Reshaping a nanobody against a DUF7666 protein

The starting design was a 126-residue nanobody with no convincing placement on its target, a DUF7666 domain-containing protein from Eubacteriales. Every structure and binding effect here came from computational prediction, not from laboratory tests.

Target sequence: MIAYKAFQKNLSCLGFQYKETEWNYTEKAACRKTGFHCAENPLDCLIYYSNPDLAQYCVVEVAGERQEEGDDSKIACTQLRIVRRLTLLELLIEGVAYMLQYPHRRLSKIIQIEKGSPMGGFTVVRGKHPIGKGRKDTILLLIREDIKGNIVNFSVIIIDGKEYVPNVYYDFDGRKAEE

Starting nanobody: EVQLVESGGGVVQPGGSLRLSCAASGFTFSDYSMYWYRQAAGIERELIASIFSSGITLYVKSVKGRFTISRDNSENTMYLQMNSLRAEDTGLYYCAKGPKSKRILKYQSPDEIKYWGQGTLVTVSS

Structure prediction before any mutation:
């Protein structure tokens, strides 16, 4: 099973040092108690690891005994392998793919509706006329919905301090927007 | 003039593999997102995979884990490796030119796409 996990930069999490090239093992898995923890929804990695300067995001494979519970797509498992490292941008794009594949599943808590402000290194907004702002190096992910709430398009804007400046709202097309 | 030429289609048994190619010319290939669409008989074209100018990929659920999109910017060619093929994968496979942007990535609907190849037929049958 493929899932997503945020680590500290050294590939550690909660005191456990993960091996990058092989399977990691533990004896028991219970959500929020024991075992390795990851998320089925890539965007749920960002709830607690929102700063890409402090986190390493990865695609992981989960196996062995596992438990799924809660409202944040969390999976506890006994076997975990790091498949590849992801940048924040790559994780966000995996999150768009997840929402396109599972349009009726609940939205991650990091998603803002119609208008959004930076959360760590990102601003993710869904809406009919989504607008967002960020700090320098913030990634804006603006997701346009139709009247039924279906995703019809998305746009990624990076606040580089040149073409796109901090603390200014931008719309889906990259134009400055009114607050 | 923009040209996109698909190749690699054919007849294959269920569970088999095919590799499609899309040779591109008439634009700076490495600057553009590229798409694979497919069209079954009597159905509108559907997006199956995207590869952005950055190399980031996106797949629909029905092919995720079975298909791999890739690009070789030195050869101006996009690829689709199709594994574990099923009868429902039968159809015409089109490559399409996406938007130019090194800082803005856009998902385009088929109605907004100007440049398509002619398609390559994939038939999955016993």
């Amino acid at each position: 099973m493929i899932a997503y996990k945020a680590f500290q930069k050294n590939l550690s999490c909660l005191g456990f040092q993960y091996k990058e090239t092989e399977w990691n093992y533990t004896e028991k898995a219970a959500c929020r108690k024991t075992g390795f923890h990851c998320a089925e929804n890539p965007l749920d990695c960002l709830i607690y690891y929102s700063n890409p300067d402090l986190a390493q995001y990865c695609v992981v494979e989960v196996a062995g005994e596992r438990q799924e519970e809660g409202d944040d797509s969390k999976i506890a498992c006994t076997q975990l392998r790091i498949v590849r490292r992801l940048t924040l941008l790559e994780l966000l794009i995996e999150g768009v793919a997840y929402m396109l594949q599972y349009p009726h599943r609940r939205l991650s808590k990091i998603i803002q509706i119609e208008k959004g402000s930076p959360m760590g290194g990102f601003t993710v907004v869904r809406g009919k006329h989504p607008i967002g702002k960020g700090r320098k190096d913030t990634i804006l992910l603006l997701i346009r919905e139709d009247i039924k709430g279906n995703i019809v398009n998305f746009s990624v804007i990076i606040i580089d301090g040149k073409e796109y400046v901090p603390n200014v709202y931008y719309d889906f097309d990259g134009r400055k927007a009114e607050e | 003039e923009v040209q996109l030429v698909e190749s690699g289609g054919g007849v294959v048994q269920p569970g088999g593999s095919l590799r499609l190619s899309c040779a591109a010319s008439g634009f700076t290939f490495s600057d553009y997102s590229m798409y694979w669409y497919r069209q079954a008989a009597g159905i509108e074209r559907e997006l199956i995979a995207s590869i952005f100018s950055s190399g980031i990929t996106l797949y629909v659920k029905s092919v995720k884990g079975r298909f791999t999109i890739s690009r070789d910017n030195s050869e101006n060619t996009m690829y689709l490796q199709m594994n574990s093929l099923r009868a429902e994968d039968t159809g015409l496979y089109y490559c399409a030119k996406g938007p130019k942007s090194k800082r803005i990535l856009k998902y385009q609907s088929p109605d907004e796409i100007k440049y398509w190849g002619q398609g390559t037929l994939v038939t999955v049958s016993s």

Numbering ran sequentially along each chain, not by an antibody scheme. Each candidate carried replacements in the template, meaning the best nanobody so far.

The first candidate, with L58F and K106G, was a stronger predicted hit than the start and became the template. In CDR2, F58 settled against the target's helical I93, V96, A97 and L100 and its strand residue F154, a hydrophobic patch suited to an aromatic ring. In CDR3, G106 formed a backbone hydrogen bond with F154. Either replacement could have established the pose.

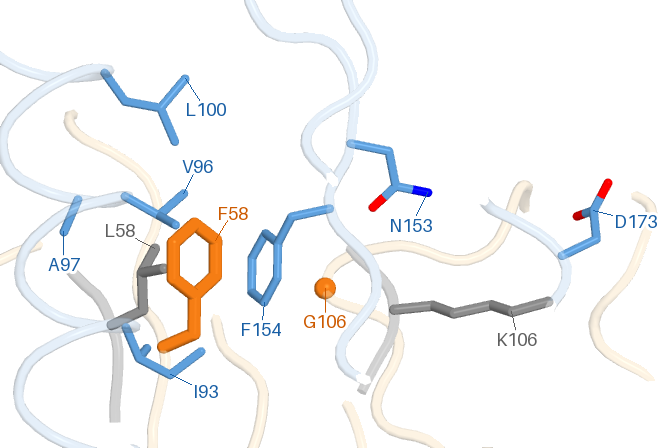
L58F and K106G are shown near target I93, L100 and F154, with old side chains gray, new ones orange and target residues blue. Only one of the repeated predictions is pictured each time, with dashes for its possible hydrogen bonds; the text follows the consensus of the predictions, so the two can differ.

The L105I and S109R variant was expected to bind on par with the template, which was retained. R109 gained a salt bridge with target D146 and a backbone bond with V152, but I105 gave up the leucine's packing on target S155 and F172. Gain and loss may have cancelled.

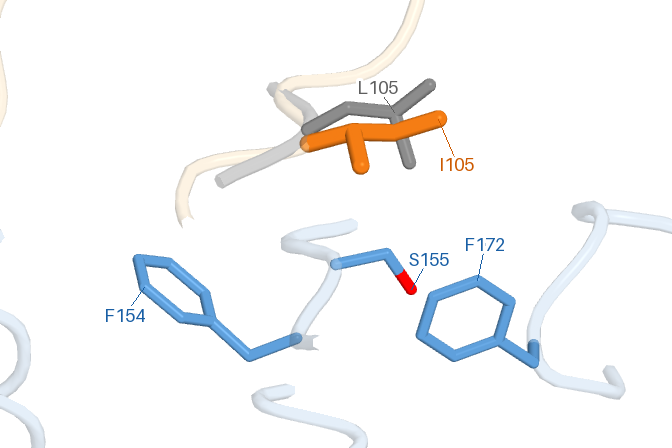
L105I is shown beside target F154, S155 and F172.

Introduced together, I56N and Y107N impaired predicted binding. In CDR2, N56 still met target L89 and E90 and added I93, though a polar amide probably suited those greasy neighbours poorly. In CDR3, N107 kept the backbone's bond to target N153 but lost the tyrosine's packing.

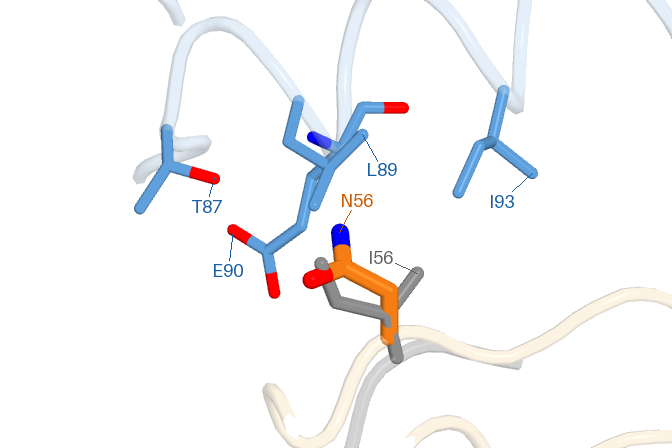
I56N is shown among target L89, E90 and I93.

After F52I, K102H and I104Y, modelled binding deteriorated sharply, and no reliable pose remained. Binder F52 and K102 had only grazed the target, whereas I104 had rested on target V156 and paired with its backbone. A bulky tyrosine may have disrupted that pairing, although it was not tested alone.

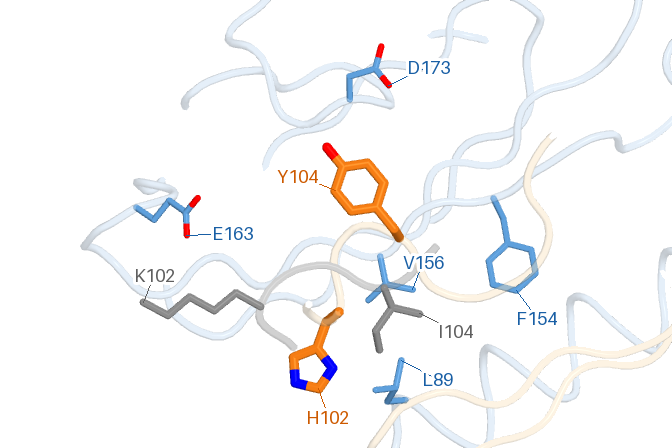
I104Y and K102H appear with target L89, V156 and E163.

Next to the template, the F58Y and Y107V candidate was predicted to bind worse. V107 preserved the contacts with target N153. Y58 kept target L100 and F154 but lost I93, V96 and A97, suggesting that the nonpolar patch accommodated a hydroxyl poorly.

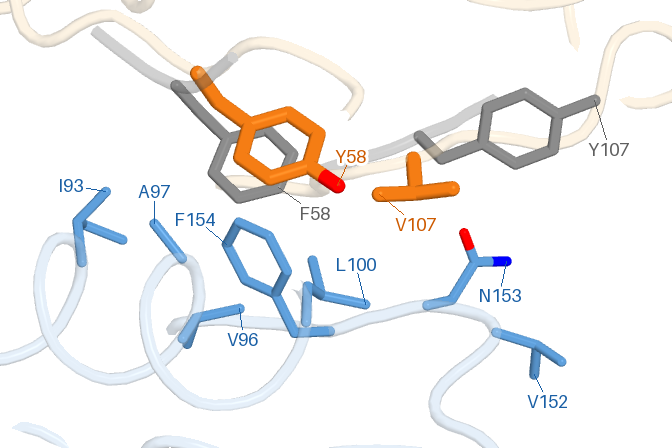
F58Y and Y107V appear with target I93, L100, N153 and F154.

The L105I and Q108L variant showed better computed binding, and both replacements were carried forward. Where Q108 had made no lasting contact, L108 nestled against target L100, I151 and V152 and bonded to the V152 backbone. I105 kept target F172 but loosened its hold on S155. The added hydrophobic packing was a plausible explanation, though no candidate isolated it.

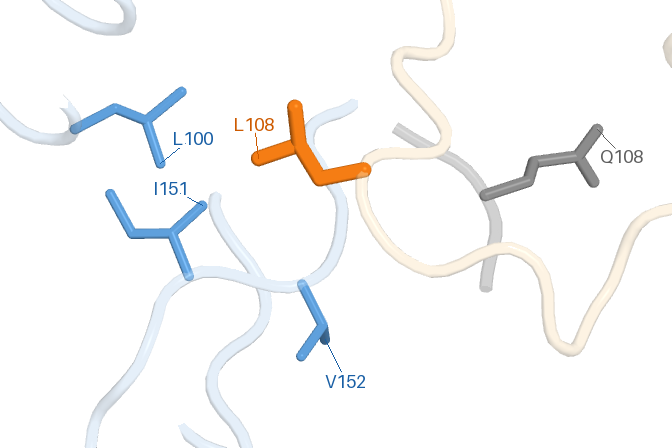
Q108L is shown near target L100, I151 and V152, with the old binder laid onto the new pose.

With F58I and Y107A, the nanobody was a far weaker predicted hit. Of the ring's target partners, the smaller I58 reached only I93 and F154. Although the A107 backbone bonded to target N153, the pose shifted, and binder L108 left target L100 and I151.

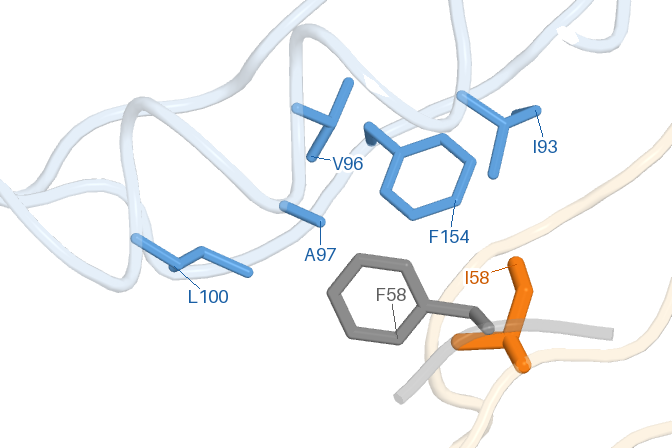
F58I is shown against target I93, V96, A97, L100 and F154.

The F58Y, R103N and G106P candidate was expected to bind far more weakly, and it could not be placed with confidence. In the template, CDR3's R103 had hydrogen-bonded to target S155 and the backbone of F172 and D173, a long reach for asparagine. Proline also lacked the amide hydrogen that glycine could offer target F154, and the extra hydroxyl at binder position 58 may have compounded matters.

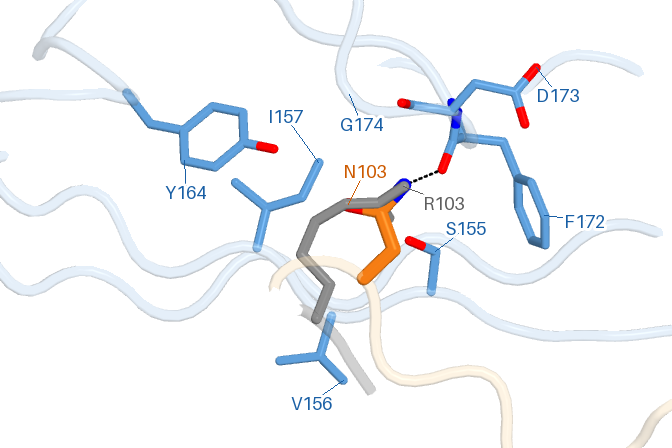
R103N appears with target S155, Y164, F172 and D173.

Together, I105M and G106K greatly impaired modelled binding. The pose moved, with M105 now pairing with target V156, previously the partner of binder I104. K106 formed a salt bridge with target D173 in place of the glycine's bond to F154, and binder R103 lost its hydrogen bonds. New charge pairs apparently could not compensate for a displaced loop.

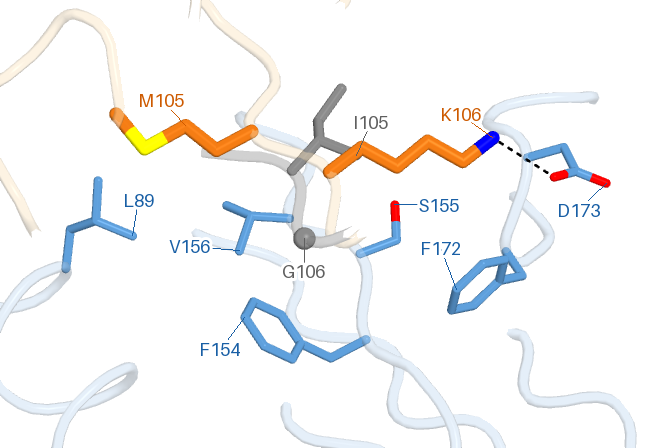
I105M and G106K are shown near target F154, V156 and D173, with the old binder overlaid on the new pose.

Predicted binding fell steeply after F58Y, L108R and E112G, leaving no dependable pose. These replacements altered the aromatic anchor, put a charge where leucine had met hydrophobic target residues, and removed the CDR3 carboxylate that had engaged target R144 and N153. Any of them might have contributed.

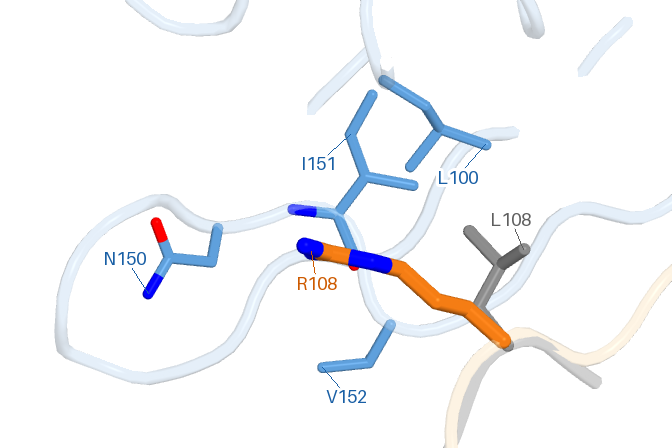
L108R is shown beside target L100, I151 and V152.

Compared with the template, the I104L, I105A and G106D variant bound far worse in the prediction, with no settled placement. The original stretch had paired with the backbone of target V156 and F154 and leaned on F172. Alanine offered less packing surface, and aspartate may have crowded the strand with an unwelcome charge.

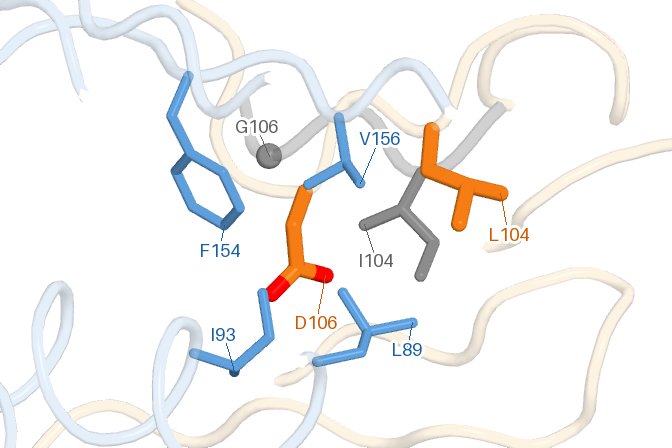
I104L and G106D appear with target L89, I93, F154 and V156.

The R103H and L108R candidate showed poorer computed binding. H103 touched target I157 and bonded to Y164, but no longer reached the F172 and D173 backbone. R108 made a backbone bond to target N153 while surrendering the leucine's contacts with L100, I151 and V152.

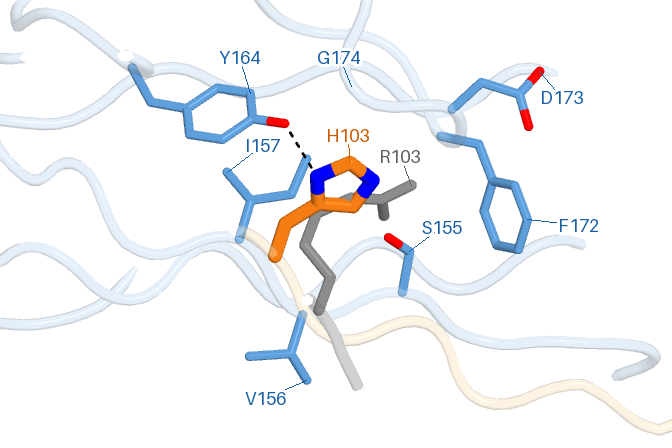
R103H is shown near target I157, Y164, F172 and D173.

The nanobody with S101D, S109R and P110G was a stronger predicted hit and became the template. R109 stayed against target V152 and formed a salt bridge with D146. Binder positions 101 and 110 had no persistent contact before or after. Since the same bridge had appeared earlier without a net gain, the surrounding loop probably mattered, perhaps through the freedom of glycine over proline.

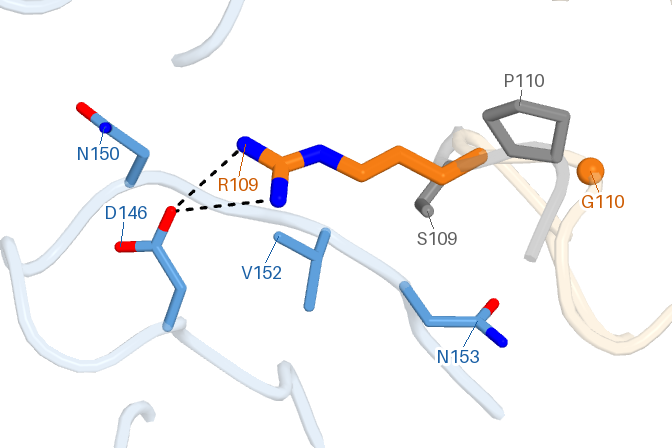
S109R and P110G appear with target D146, V152 and N153.

The R103N and Y107R variant was expected to bind much more weakly than this template. The shorter N103 lost the bonds to the backbone of target F172 and D173, while R107 brought a positive charge close to target R144, where repulsion was likely.

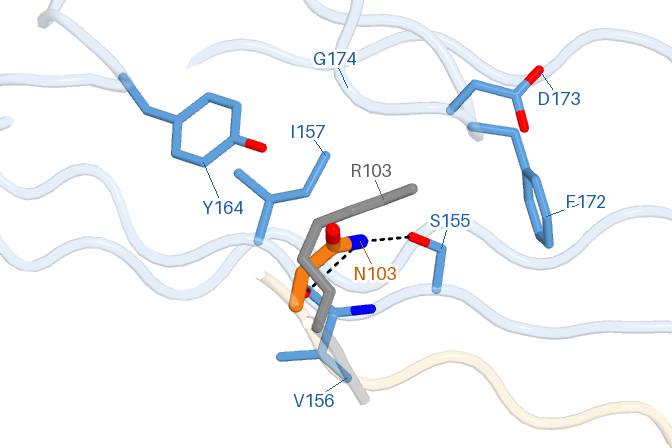
R103N is shown among target I157, Y164, F172 and D173.

Introducing D101L, I105R and Y107F impaired predicted binding. L101 stayed clear of the target, F107 kept its backbone bond to target N153, and R105 gained packing and a salt bridge with target D173. However, binder R103 and I104 lost packing on target D173 and L89, respectively. These mixed changes did not clearly explain the decline.

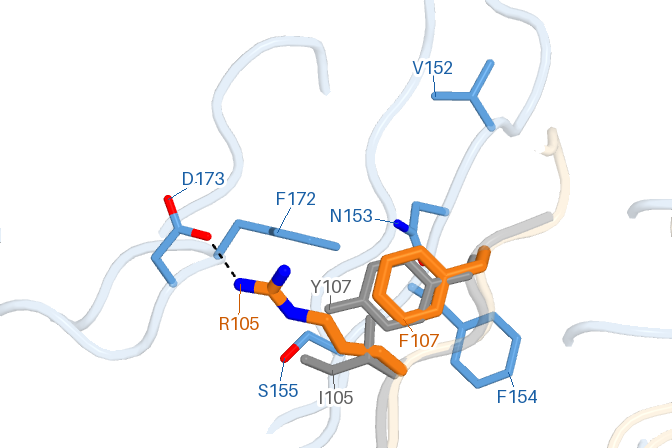
I105R and Y107F appear with target N153, S155, F172 and D173.

The best design therefore carried L58F, S101D, L105I, K106G, Q108L, S109R and P110G. It had a confidently modelled interface and was predicted to bind far better than the start.

Final nanobody: EVQLVESGGGVVQPGGSLRLSCAASGFTFSDYSMYWYRQAAGIERELIASIFSSGITFYVKSVKGRFTISRDNSENTMYLQMNSLRAEDTGLYYCAKGPKDKRIIGYLRGDEIKYWGQGTLVTVSS

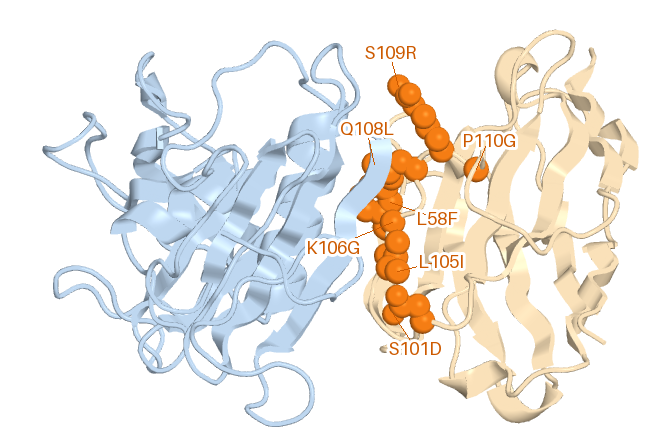
The whole final complex is shown with the target pale blue, the binder pale orange and side chains differing from the start as orange spheres.

The predictions favored a binder that covered the target's hydrophobic helix face while laying CDR3 along the strand from V152 to V156. On the binder, that meant phenylalanine at 58, aliphatic side chains at 56, 104 and 108, and glycine at 106. Around this core, they favored R103 reaching the backbone of target F172 and D173, R109 pairing with target D146, and E112 pairing with target R144.

Because replacements always came in groups, these preferences remained inferences. The predictions argued against tyrosine or isoleucine at binder position 58, asparagine at 56, shorter side chains at 103, tyrosine at 104, giving up glycine at 106, and arginine at 107 or 108.